Q: The target is a TY-Chap central domain-containing protein from Actinomadura.

Target sequence: MSRETTVAYVEKILSSYLETDELVRDEEGDIPIRRGSALYYVRVGQREPYRVEVVSSVLSGVEESYELLRELNEINSGIYGIQAYHRKGRVIFSADMLAESLQAEELERACALISGCADKYDDELQAKFGGRKTFEDAE

Starting minibinder: MIQQLINAYLDKRAFRPDKPDVTEEEATKKVYKTIEELKKTGKVTAVKGGEVFLSPSFNYTQLLFSILR

All structures and outcomes here are computed, not measured in experiments. What do Q4->Y and A8->Y in the binder's first helix do?

A: Predicted affinity decreases sharply. Q4 and A8 only graze target T134, with Q4 also near target E136. Two aromatic rings may be too bulky here, but the variant has no reliable pose to confirm that.

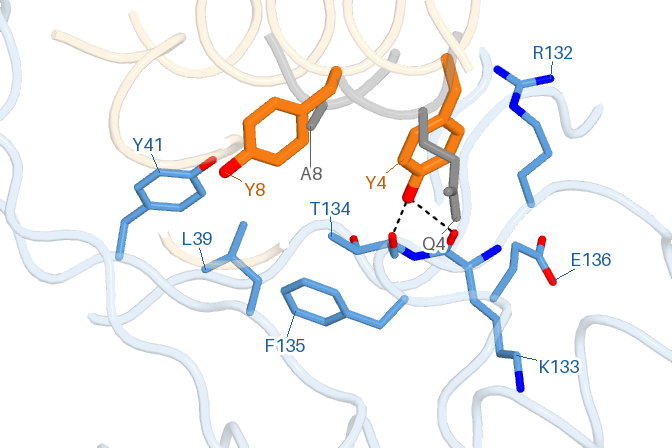
Q4->Y and A8->Y near target T134, F135 and E136, with old side chains gray, new ones orange and target residues blue. Dashes in these pictures mark polar contacts in a single prediction; the text goes by what most predictions agree on, which may be fewer bonds.

Q: What about K12->Q in helix 1, with D21->N in the following loop?

A: This design is predicted to bind worse than the start. K12 forms salt bridges with target D26, E28 and D30, and D21 with target K88. Neutral amides cannot keep those charge pairs, a plausible cause, although the new placement is uncertain.

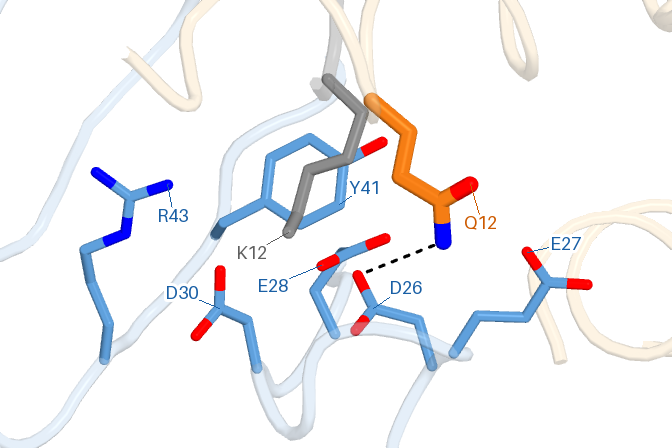
K12->Q beside target D26, E28, D30 and Y41.

Q: And F15->D in helix 1, with L68->H in helix 3?

A: Predicted affinity is far lower. F15 lies against target Y41, V55, S56, S57 and I92, and L68 against target P32 and Y41. No dependable pose emerges, but polar replacements probably suit these largely hydrophobic patches poorly.

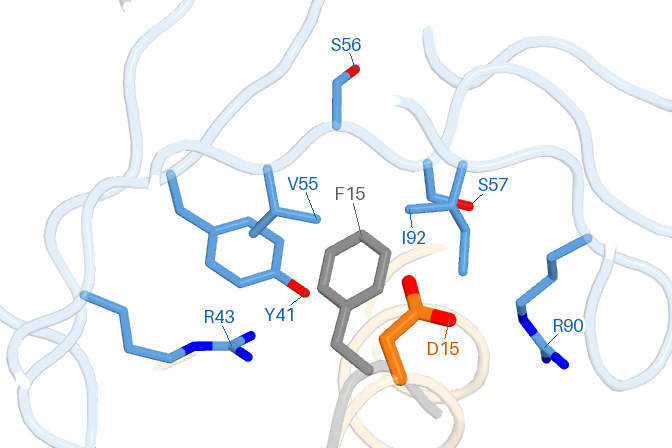
F15->D among target Y41, V55, S57 and I92.

Q: How does Y9->N in helix 1 fare alone?

A: It is predicted to destabilize the complex. Y9 rests against target E27 and hydrogen bonds to it. Asparagine may be too short to do both, though its contacts cannot be modelled with confidence.

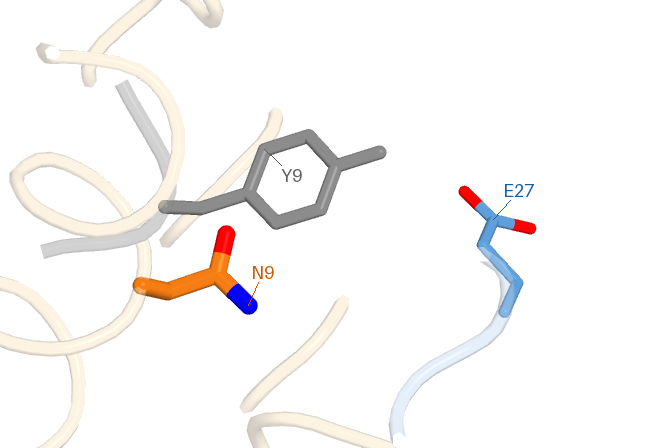
Y9->N next to target E27.

Q: What if Q4->H accompanies L68->H?

A: The pair is far inferior to the start by the score. Q4 makes little contact, whereas L68 sits on target P32 and Y41 and shares a backbone hydrogen bond with target E27. Losing leucine seems the likelier cause, but the changes are not separated and the pose is unresolved.

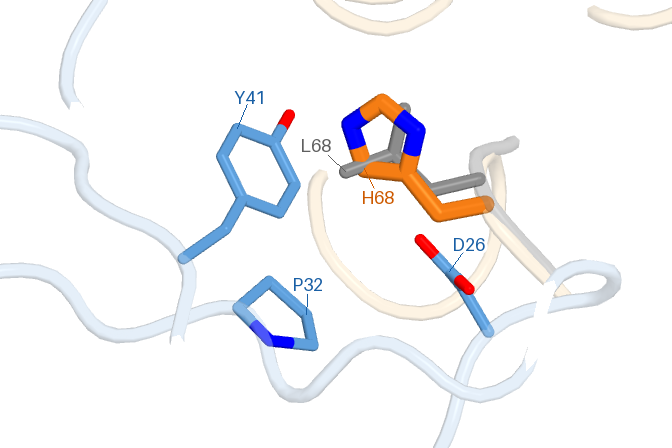
L68->H near target D26, P32 and Y41.

Q: What comes of L10->R and F15->M, both in helix 1?

A: Predicted affinity is about the same, so the start remains the current lead. Either residue at position 10 merely brushes target R90. M15 keeps most of phenylalanine's packing, losing target I92 but adding a backbone hydrogen bond to target R43. A flexible hydrophobic chain appears an adequate substitute for the ring.

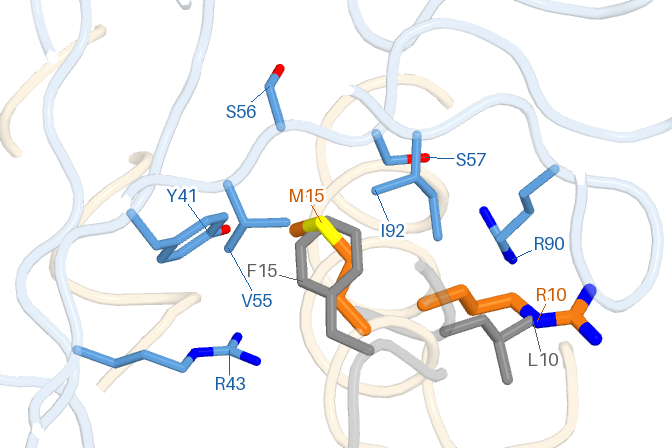
F15->M and L10->R with target Y41, R43, V55 and R90.

Q: How about A8->Q, with R16->Y in the loop after helix 1?

A: Predicted affinity increases greatly, and this becomes the current lead. Q8 reaches target T134, which alanine hardly touches, packing against it and hydrogen bonding to its backbone. Y16 gives up arginine's salt bridges to target E28 and D30, but still contacts E28, hydrogen bonds to D30 and leans on target R43 without charge repulsion. Either change, or both, could supply the gain.

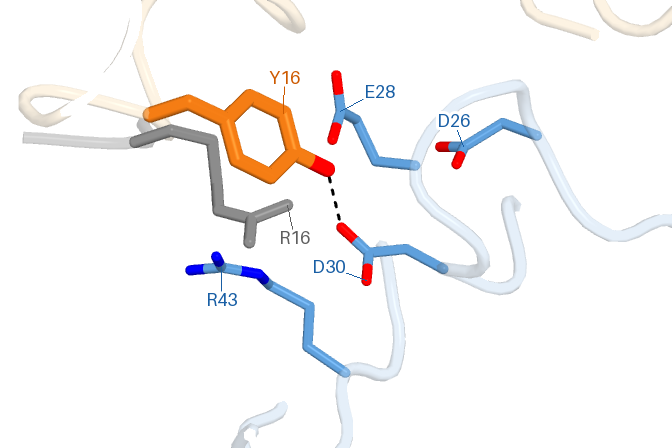
R16->Y beside target E28, D30 and R43.

Q: Building on that, what does N7->D in helix 1 do?

A: The design is predicted to bind much worse. N7 packs against target R132, and aspartate turns that into a salt bridge, which does not explain the drop. Losses elsewhere may matter: binder Q4, D11 and L64 lose contacts with target E136, S57 and L39, respectively.

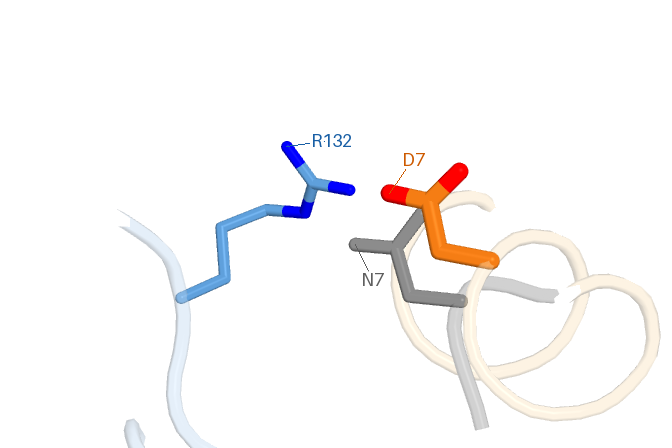
N7->D next to target R132.

Q: And N7->I, with F65->Y in helix 3?

A: Predicted affinity is much lower. I7 still touches target R132. F65 nestles among target V24, P32, I33 and L39, while tyrosine loses L39 and hydrogen bonds to the target backbone at P32 and R34. Burying a hydroxyl may cost more than those bonds return, though I7 could also contribute.

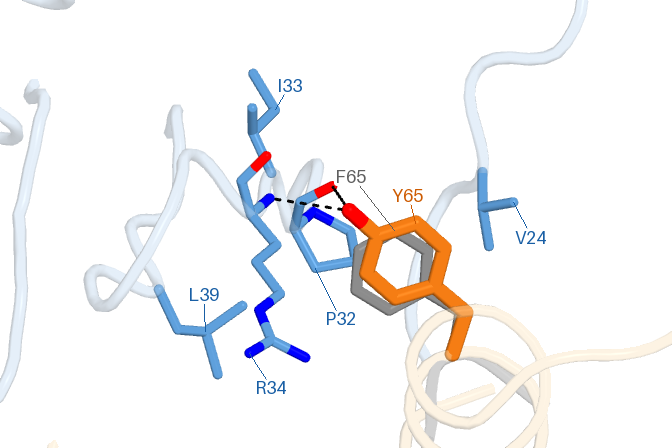
F65->Y among target V24, P32, I33, R34 and L39.

Q: What happens with N7->M and L68->K?

A: They are predicted to destabilize the complex severely, and no trustworthy pose results. Methionine replaces the asparagine lying against target R132, while lysine puts a charge where leucine covers target P32 and Y41. The latter looks the more disruptive.

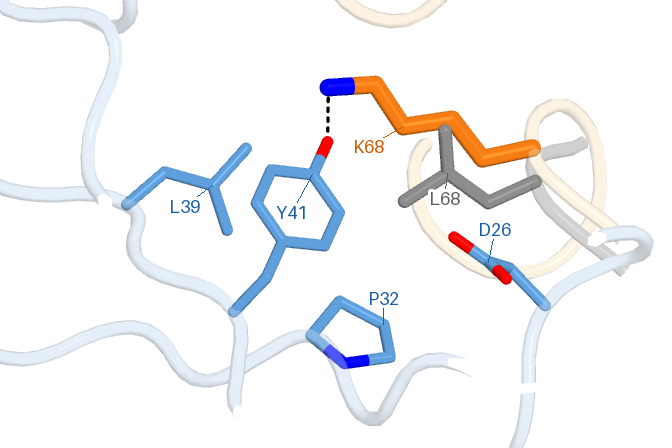
L68->K near target D26, P32, L39 and Y41.

Q: What is the effect of K30->S in helix 2?

A: Predicted affinity decreases steeply. K30 forms a salt bridge with target E27, whereas the short, neutral serine makes no lasting contact. Binder Y9 and R13 also lose packing against target E27 and E28, suggesting that the lysine helps hold this acidic loop.

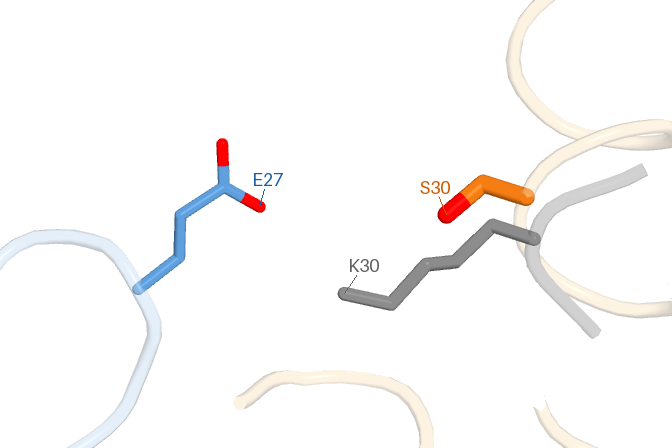
K30->S beside target E27.

Q: How do A14->I in helix 1 and D21->R compare with the current lead?

A: By the score, they are far inferior. I14 meets target R90 as alanine does, and R21 loses aspartate's faint contact with target K88. Binder Q4 and Q8 lose their hydrogen bonds to the target backbone. Added bulk may shift the helix, or arginine may repel K88.

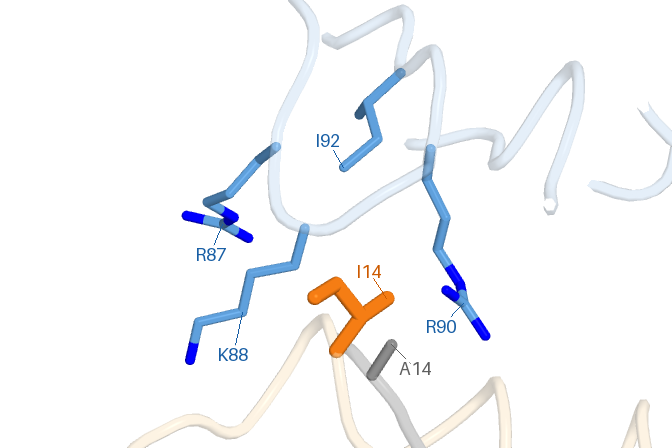
A14->I near target R87, K88, R90 and I92.

Q: What about F15->L alone?

A: It is predicted to bind better and is carried forward. Leucine keeps the packing against target Y41, V55 and I92 while giving up S56 and S57. Its backbone now hydrogen bonds to target R43, and that of binder A14 to target R87. The smaller hydrophobic side chain may let the helix end settle more snugly.

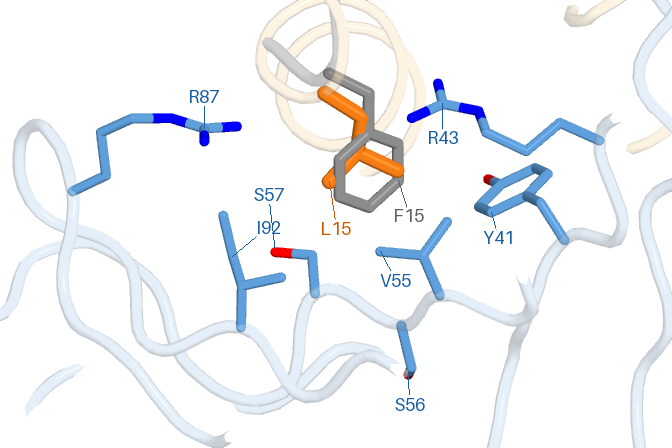
F15->L among target Y41, R43, V55, R87 and I92.

Q: And D11->T in helix 1?

A: Predicted affinity is far lower. D11 touches target S57 and forms a salt bridge with target R90, while threonine offers only a hydrogen bond to R90. Binder Q4 and Q8 also lose their bonds to the target backbone, so the negative charge probably helps position the helix.

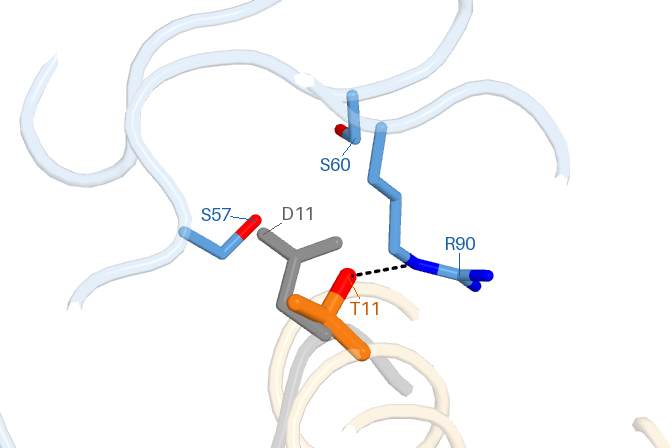
D11->T beside target S57, S60 and R90.

Q: What follows from N7->F, with R69->Q at the binder's C-terminus?

A: Predicted affinity is essentially unchanged, and neither change is kept. F7 packs against target R132, which N7 only skims in the current lead. Q69 trades arginine's packing against target V24 for glancing contacts with V24 through E27. The effects may cancel, or both may be small.

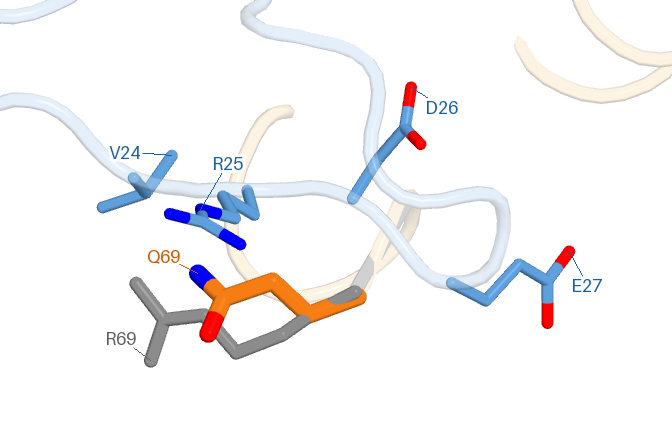
R69->Q near target V24, R25, D26 and E27.

Q: What does L68->K do by itself?

A: The design is predicted to bind much worse. Lysine hydrogen bonds to target Y41, but loses leucine's packing against target P32 and Y41 and its backbone bond to target E27. Binder F65 also leaves target V24. This isolated change supports a need for hydrophobic packing here, consistent with the earlier histidine and lysine designs.

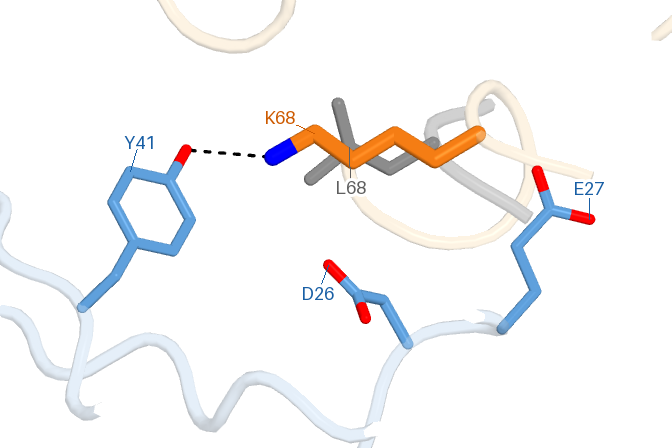
L68->K with target D26, E27 and Y41, the old binder overlaid on the new pose.

Q: How does Q8->D fare?

A: Predicted affinity decreases. Aspartate hydrogen bonds to the target backbone at F135 instead of T134, and no longer packs against T134. Binder D11 shifts too, leaving target S57 and gaining target R132 and T134. The longer, neutral glutamine seems to fit this loop better.

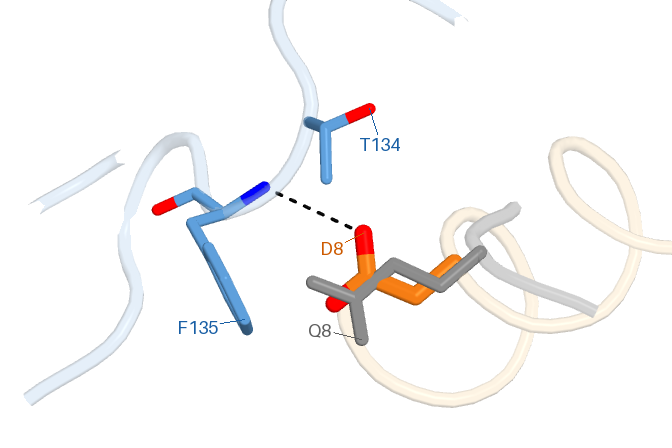
Q8->D beside target T134 and F135.

Q: What about R13->K in helix 1, with Y16->R?

A: Predicted affinity is higher, making this the current lead. K13 keeps arginine's salt bridges to target E27 and E28 and also packs against both. R16 exchanges tyrosine's contacts with target D30 and R43 for a salt bridge to E28, and binder K12 regains its own bridge to E28. Better charge pairing with the acidic loop is a plausible reason, though neither change is isolated.

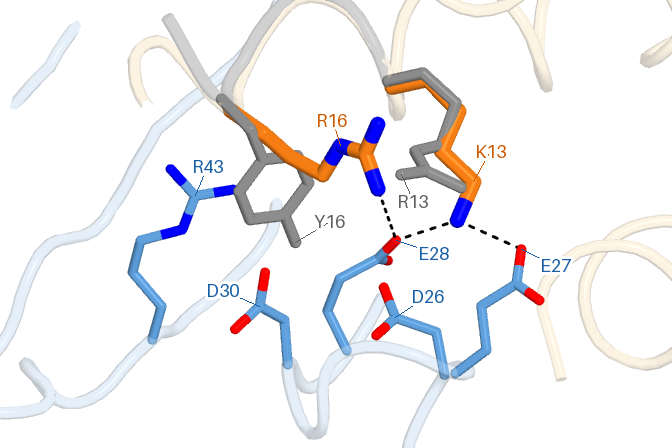
Y16->R and R13->K near target E27, E28, D30 and R43.

Q: Which design ranks highest overall?

A: That one, which is predicted to bind far better than the start. It carries A8->Q, R13->K and F15->L, with position 16 back to arginine.

Final minibinder: MIQQLINQYLDKKALRPDKPDVTEEEATKKVYKTIEELKKTGKVTAVKGGEVFLSPSFNYTQLLFSILR

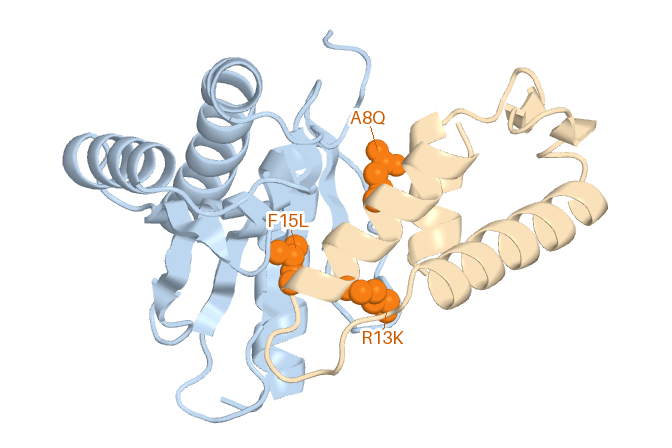
The whole final complex, with the target pale blue, the binder pale orange and the changed side chains Q8, K13 and L15 as orange spheres.

Q: What does this target want from a binder?

A: The predictions favor positive side chains at binder positions 12, 13 and 30, facing the target's acidic loop from D26 to D30, supported by binder Y9. Position 16 accommodates arginine or tyrosine. They also favor aspartate at 11 opposite target R90, and glutamine at 8 reaching target T134.

For hydrophobic packing, they favor leucine at 15 against target Y41, V55 and I92, phenylalanine at 65 against target V24, P32, I33 and L39, and leucine at 68 against target P32 and Y41.

They argue against polar or charged residues at those hydrophobic positions, removing the charge at 11 or 30, and aspartate at 7 or 8. Bulky residues at 4, 8 and 14 look risky, though that evidence comes only from paired changes. A new hydrogen bond or salt bridge can accompany lower predicted affinity, so it is worth having only if the surrounding contacts hold.